# Mutating a nanobody against a peptidyl-prolyl isomerase

The target, a Myxococcia peptidyl-prolyl cis-trans isomerase (possibly one domain of it): MKVESGKIVKLEYKLTKKNGELIESSSVKGPIEFVVGRGHFLPGLEAKLVGMEAGESKTFYLSPEEGFGAKDSGPTREMPKSDFPENTEFKVGARFSAKLPGGIEVYFEVIENKIDTVVVRLHHPLEGETITAEVTVLEVQEAN

The starting nanobody: EVQLVESGGGLVQAGGSLRLSCVASGIIIRLYPFAWYRQPPGNERDWVATIYNIFTGYADSVKGRFTVSRDNAKNTLYLQMNSLEPEDTATYYCWDVFGDIWGQGTLVTVSS

A model of the two together, with the target as the first chain:
């Protein structure tokens, strides 16, 4: 059974930057299982998995667009100013970071300062990066 | 305007499974961080799971039992809950982290 859009795949993976720096690995987080073509994993990598079979290993090189996005391509979002520390200055171009529950860091830049809200652009820490993806397909199943 | 609607809650026996859904409108879920929280009866909201791009994080109490995922075509966030225990009984909420927007919640009751 080959990987196709709509099938369930169980995948071991290792994602690294061009310079070899580790991004994430299934050796730490365990294998990932998802329906292919639904954007659960990296969409550009999901497309490259098509045609692989259980037991198969490959290395893929992802352009920024296939990975975490081109530099400065992040979406914008309007946030309440009440969510920020007291006396925060919202100068256009100011950069902030926050840790989400679970230790996931997010970065953002002020692009518009409104009365009670601020519009920010999300900056993924890996935007603009070429990603090396080493994958092994463990299982391929029909989805129902 | 952004709206989040949770569904899929109900009564289940201990050891059972349930999948919660959070349908989003006014936002493209693949582009932003989202979280699942739960509020046990008479308690504060506790963090359950976070998803942002490929990165996920789980509270220790649910790690290995719960899986957060999404379906971008349906603009829907999921929480797959397996091996449910009575202490998982709570109202479950999805949360748009940056917009600080919560759904109205869906009740999960796990009986012994």
């Amino acid at each position: 059974m080959k990987v196709e859009s709509g099938k369930i795949v169980k995948l071991e993976y290792k994602l690294t930057k061009k310079n070899g720096e580790l991004i994430e690995s299934s050796s730490v987080k365990g294998p990932i299982e998802f329906v292919v073509g639904r954007g659960h994993f990296l969409p550009g990598l999901e497309a490259k998995l098509v045609g692989m079979e259980a037991g198969e290993s490959k290395t893929f090189y992802l352009s920024p667009e296939e990975g975490f996005g081109a530099k400065d391509s992040g979406p914008t979002r309007e946030m309440p100013k009440s969510d920020f520390p007291e006396n925060t200055e919202f100068k256009v171009g100011a950069r902030f970071s926050a840790k989400l529950p679970g230790g996931i860091e997010v970065y953002f830049e002020v692009i518009e300062n409104k009365i009670d809200t601020v519009v920010v652009r999300l900056h993924h820490p890996l935007e603009g990066e070429t990603i090396t993806a080493e994958v092994t397909v463990l299982e391929v199943q029909e989805a129902n | 305007e952004v709206q989040l609607v949770e569904s899929g809650g109900g009564l289940v026996q201990a050891g059972g499974s349930l999948r919660l859904s959070c349908v989003a409108s006014g936002i493209i879920i693949r582009l932003y961080p989202f979280a699942w929280y739960r509020q046990p009866p008479g308690n504060e909201r506790d963090w359950v799971a976070t998803i942002y791009n490929i990165f996920t994080g789980y509270a220790d109490s649910v790690k290995g039992r719960f899986t957060v995922s999404r379906d971008n075509a349906k603009n829907t966030l999921y929480l797959q809950m397996n091996s449910l225990e009575p202490e998982d009984t709570a109202t479950y909420y999805c949360w748009d982290v940056f917009g600080d927007i919560w759904g109205q919640g869906t009740l999960v009751t796990v009986s012994s």

The site combined target loops (Arg38–Leu42, Phe68, Leu100–Gly102, His124) with a largely hydrophobic strand surface (Ile104, Val106, Phe108, Leu122) beside Arg77. All three binder CDRs and some framework residues contacted it. Numbering is sequential along each chain, without an antibody scheme. Every verdict on binding came from scoring predicted structures, and nothing was measured.

## Pro33→Trp and Gly99→Tyr

Binder Pro33, in CDR1, rested on target Leu100, while Gly99, in CDR3, grazed target Arg77, Glu78 and Pro80. The mutant scored far below the starting design. No reliable complex emerged, perhaps because one or both aromatic rings lacked room.

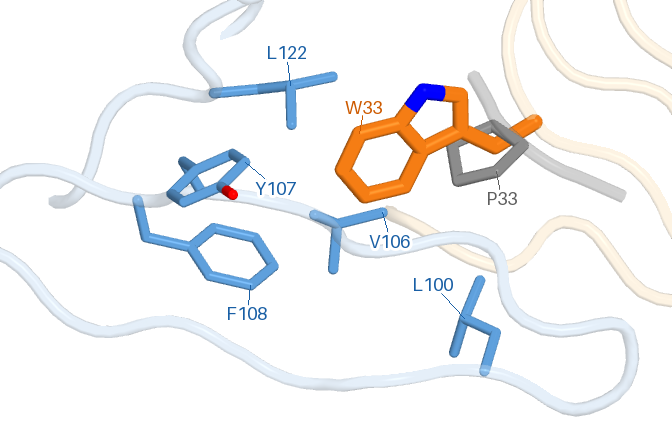
Pro33→Trp near target Leu100, Val106 and Phe108, with the old side chain gray, the new one orange and target residues blue. These views use one predicted model apiece and draw its polar contacts as dashes; the description keeps to bonds found in a majority of the models.

## Tyr52→Leu and Gly57→Glu

In CDR2, Tyr52 lay against target Ile104, Val106, Leu122 and His124, and Gly57 only brushed Ile104. Predicted affinity increased, making this mutant the current lead. Leu52 contacted target Leu100 and His124, while Glu57 reached Gly102 and Ile104. Either reshaped packing or the added side chain could have been responsible.

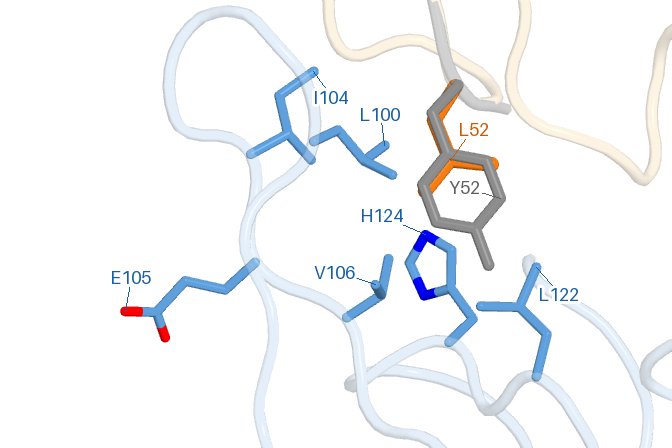
Tyr52→Leu among target Leu100, Ile104, Val106, Leu122 and His124.

## Ile54→Leu

Ile54, in CDR2, sat against target Phe41, Leu42 and Phe68. The calculation disfavored the swap. Leucine kept those partners, but binder Phe55 lost target Phe68, and binder Asp71 lost its salt bridge to target Arg38. Moving the side chain's branch point may have shifted the surrounding fit.

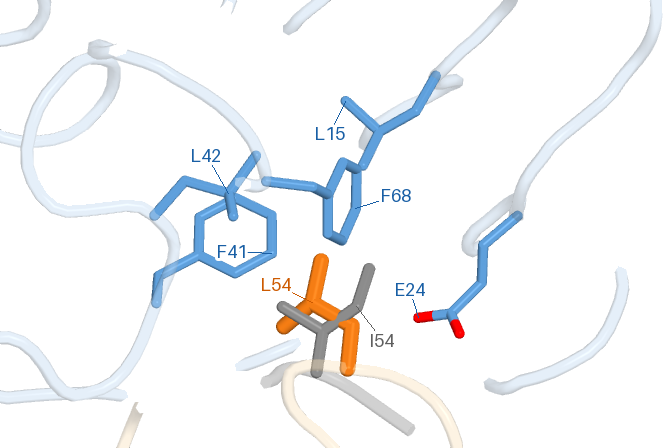
Ile54→Leu beside target Phe41, Leu42 and Phe68.

## Tyr32→Leu and Phe98→Ala

Tyr32, in CDR1, touched target Pro75. Phe98, in CDR3, spanned target Pro75–Arg77, Phe108, Val120 and Leu122. The mutant scored level with the current lead and was not kept. Ala98 retained only target Leu122, while Leu32 touched Pro75 and Arg77. Either leucine compensated or the ring mattered less than its contacts suggested.

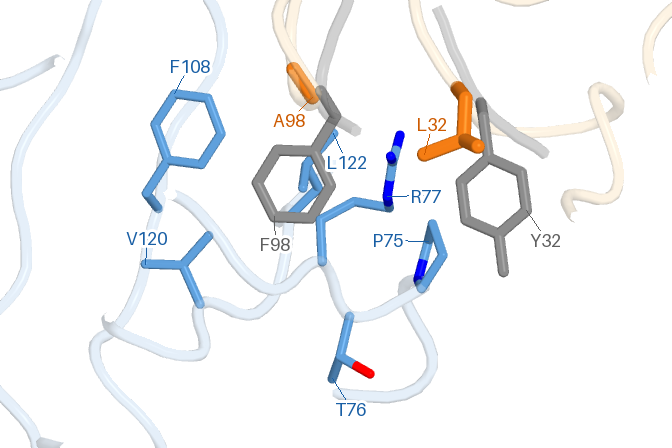
Tyr32→Leu and Phe98→Ala near target Pro75, Arg77, Phe108 and Leu122.

## Tyr32→Phe and Leu52→Ser

Tyr32 again started on target Pro75, and Leu52 on target Leu100 and His124. The predicted effect was strongly negative, with no dependable binding pose. Small, polar serine probably left a hydrophobic patch uncovered, although losing the Tyr32 hydroxyl could also have mattered.

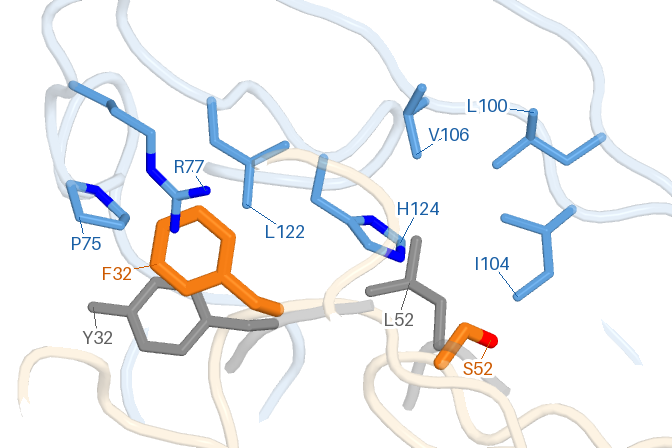
Tyr32→Phe and Leu52→Ser near target Pro75, Leu100 and His124.

## Asn53→Asp

Asn53, in CDR2, contacted target Phe68 and hydrogen-bonded to His124. Predicted affinity increased, and the mutant became the current lead. Aspartate made the same contacts, so these did not explain the gain. A charged carboxylate may simply have been a better partner for the histidine.

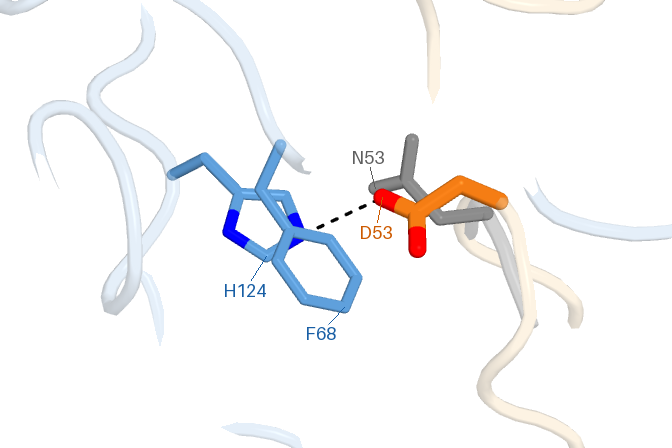
Asn53→Asp beside target Phe68 and His124.

## Thr56→Arg

The backbone of CDR2 residue Thr56 hydrogen-bonded to target Lys29. Predicted affinity was essentially unchanged, so threonine stayed. Arginine bonded to the backbone of target His40 instead, while binder Asn72 lost target Gly39, apparently an even trade.

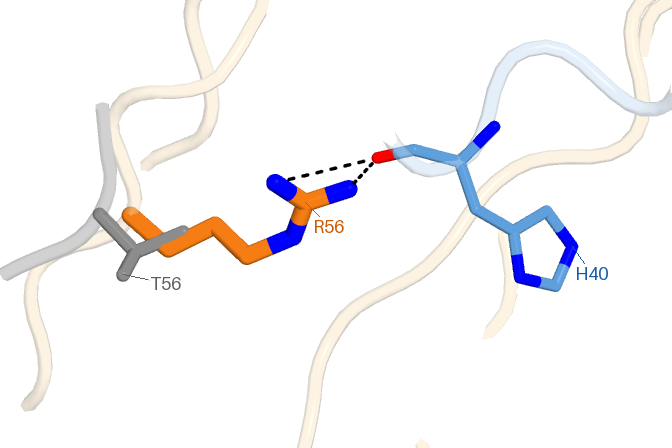
Thr56→Arg near target His40.

## Pro33→Arg

Pro33 now lay against both Leu100 and Leu122 of the target. The calculation heavily disfavored this mutation and found no convincing complex. A long, charged side chain probably fitted poorly against two leucines.

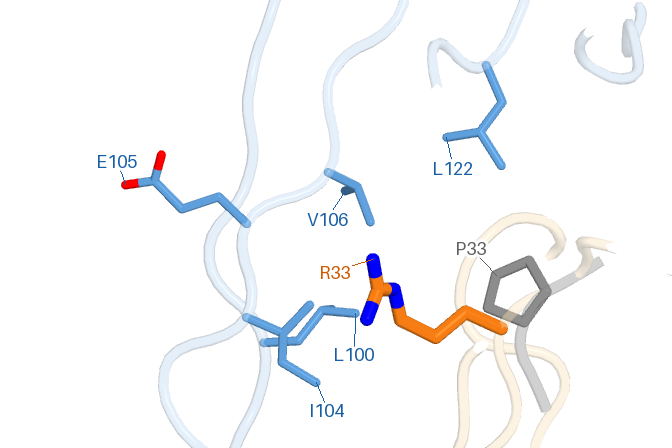
Pro33→Arg near target Leu100, Val106 and Leu122.

## Thr50→Ser and Gly99→Pro

Thr50, in CDR2, touched target Leu100 and hydrogen-bonded to the Pro101 backbone, while Gly99 skimmed target Arg77. The pair scored below the current lead. Serine preserved both interactions and proline packed against Arg77, but binder Asp71 and Asn72 lost contacts with target Arg38. The missing methyl or a stiffer CDR3 may have shifted the binder.

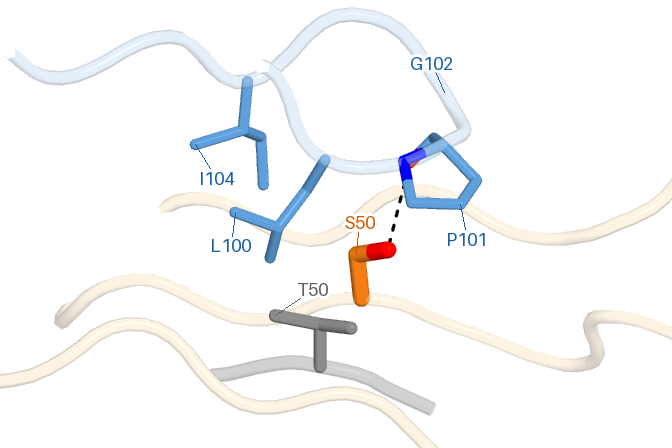
Thr50→Ser beside target Leu100 and Pro101.

## Ile54→Leu and Glu57→Ala

Ile54 contacted target Phe41, Leu42 and Phe68, and Glu57 covered target Gly102 and Ile104. Predicted affinity decreased. Leu54 kept its partners, Ala57 no longer reached target Ile104, and binder Phe55 again lost target Phe68. Since Ile54→Leu had been disfavored alone, alanine's share remained uncertain.

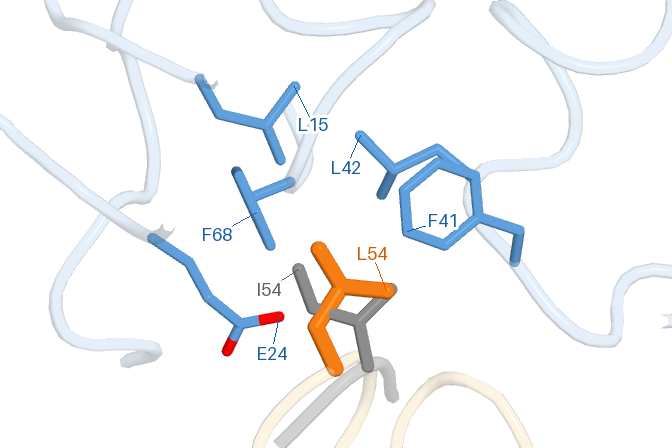
Ile54→Leu among target Leu15, Phe41, Leu42 and Phe68.

## Ile54→Tyr and Phe98→Tyr

Ile54 occupied the same hydrophobic patch, while Phe98 touched target Thr76, Arg77, Phe108, Val120 and Leu122. Here the predicted effect was large and negative. Tyr54 added contacts with target Leu15 and Glu24. Tyr98 hydrogen-bonded to the target's Leu122 backbone but lost Thr76 and Val120. Extra bulk or a buried hydroxyl at either position may have outweighed the new interactions.

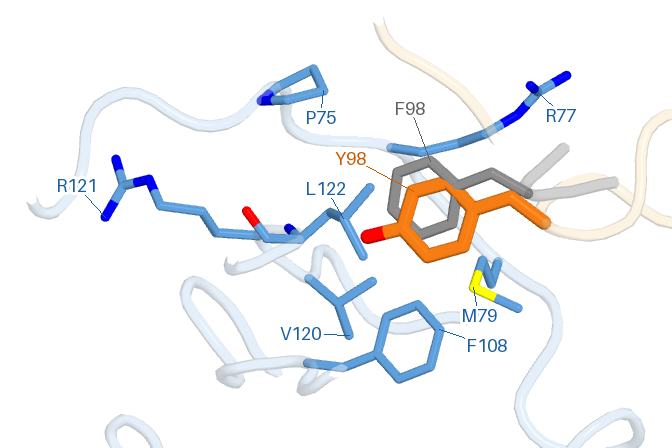
Phe98→Tyr near target Arg77, Phe108, Val120 and Leu122.

## Pro33→Ala and Leu52→Phe

Pro33 touched target Leu100 and Leu122, and Leu52 touched target Leu100 and His124. The calculation showed no clear preference, and the current lead stood. Phe52 added target Ile104, Val106 and Leu122, while Ala33 kept only Leu100. A gain at one position may have offset a loss at the other.

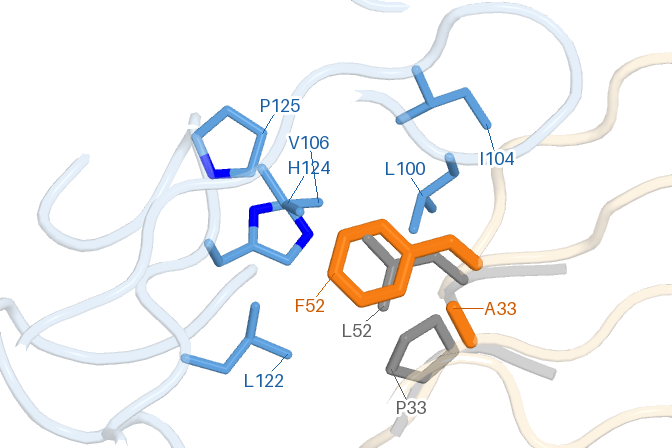
Pro33→Ala and Leu52→Phe near target Leu100, Val106, Leu122 and His124.

## Leu52→Phe and Gly99→Leu

Leu52 lay on target Leu100 and His124, while Gly99 hardly reached target Arg77. This combination was favored by the calculation and became the current lead. Phe52 extended to target Val106 and Leu122. Leu99 packed against target Arg77 and hydrogen-bonded to it through its own backbone. Fuller packing at either position could explain the gain.

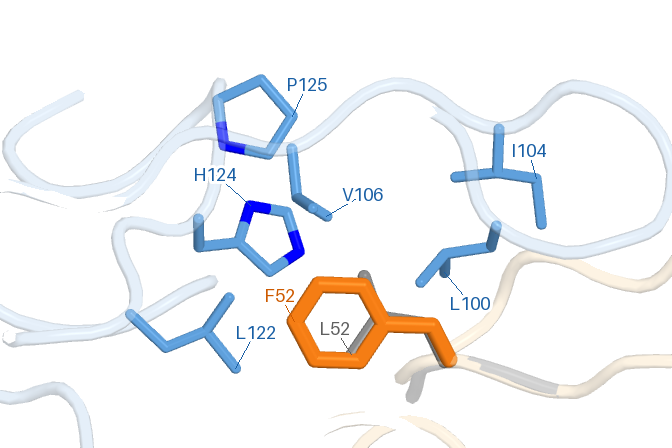
Leu52→Phe among target Leu100, Val106, Leu122 and His124.

## Ala35→Tyr and Phe98→Pro

Ala35, in CDR1, grazed target Pro101. Phe98 covered target Pro75–Arg77, Phe108, Val120 and Leu122, with a backbone hydrogen bond to Arg77. Predicted affinity decreased sharply. Tyr35 made little contact, Pro98 touched only target Phe96 and Phe108, and binder Tyr32 moved onto target Arg77, Phe108 and Leu122. Tyrosine's bulk or proline's rigid backbone probably forced this rearrangement.

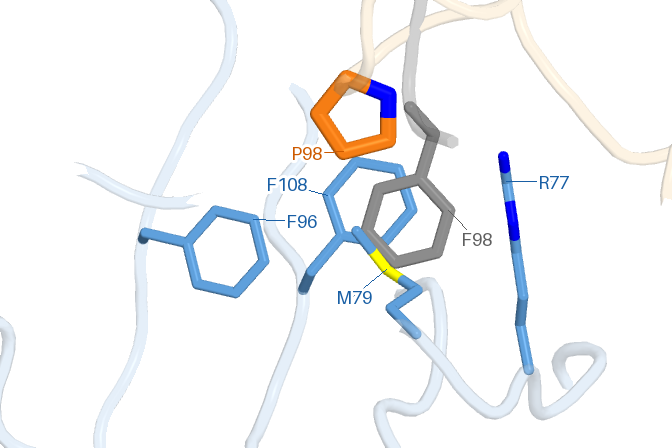
Phe98→Pro near target Arg77, Phe96 and Phe108, with the previous binder superposed on the mutant's pose.

## Arg30→Lys and Phe52→Tyr

Arg30, in CDR1, touched target Pro43 and hydrogen-bonded to the Gly67 backbone. Phe52 contacted target Leu100, Val106, Leu122 and His124. The mutant scored about even with the current lead and was set aside. Lys30 lost the hydrogen bond and Tyr52 lost target Leu122, but these conservative changes seemingly cost little.

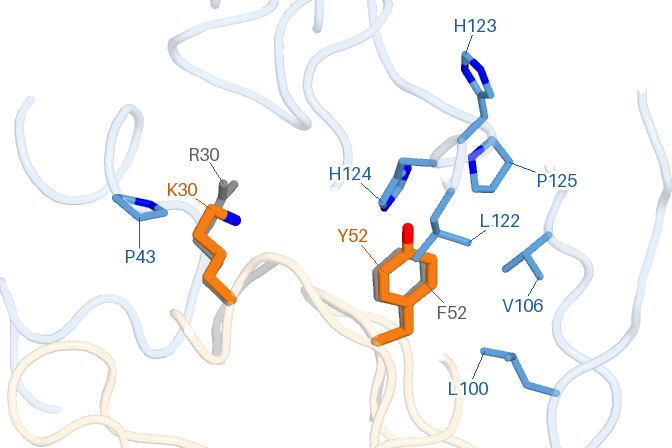
Arg30→Lys and Phe52→Tyr near target Pro43, Leu100, Val106 and His124.

## The final design

The best design carried Tyr52→Phe, Asn53→Asp, Gly57→Glu and Gly99→Leu. It scored far above the starting nanobody, with a confidently predicted interface.

Its sequence: EVQLVESGGGLVQAGGSLRLSCVASGIIIRLYPFAWYRQPPGNERDWVATIFDIFTEYADSVKGRFTVSRDNAKNTLYLQMNSLEPEDTATYYCWDVFLDIWGQGTLVTVSS

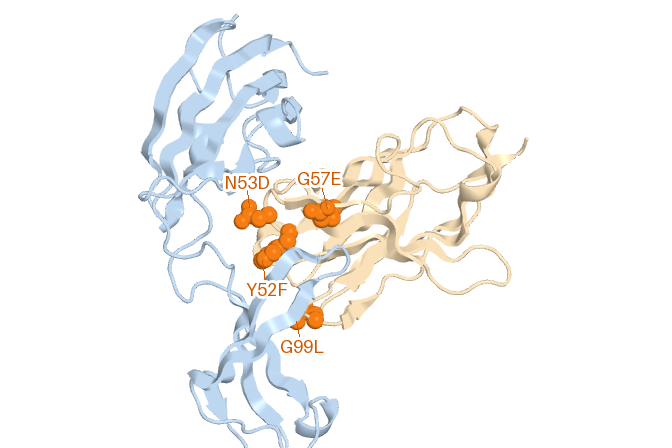
The final complex, with the target pale blue, the binder pale orange and side chains that differ from the start as orange spheres.

## What the target wants from a binder

The predictions favored a close hydrophobic fit centered on CDR2. Binder position 52 suited a sizable side chain (Phe, Leu or Tyr) over the patch around target Leu100 and His124. Position 53 preferred Asp to Asn beside His124, and position 54 preferred Ile to Leu against target Phe41, Leu42 and Phe68. Position 33 suited compact, nonpolar Pro, with Ala tolerated alongside Phe52.

Glu57 over target Ile104 and Leu99 against target Arg77 belonged to favored pairs, so their individual value remained open. Phe98 made broad contacts but was replaceable by Ala alongside Leu32. Binder framework contacts with target Arg38 weakened in several disfavored mutants and may be worth preserving.

The calculation argued most directly against Arg33 and Leu54. Trp33, Tyr35, Ser50, Ser52, Tyr54, and Tyr or Pro at 98 or 99 appeared only in disfavored pairs, which warrants caution without establishing individual blame.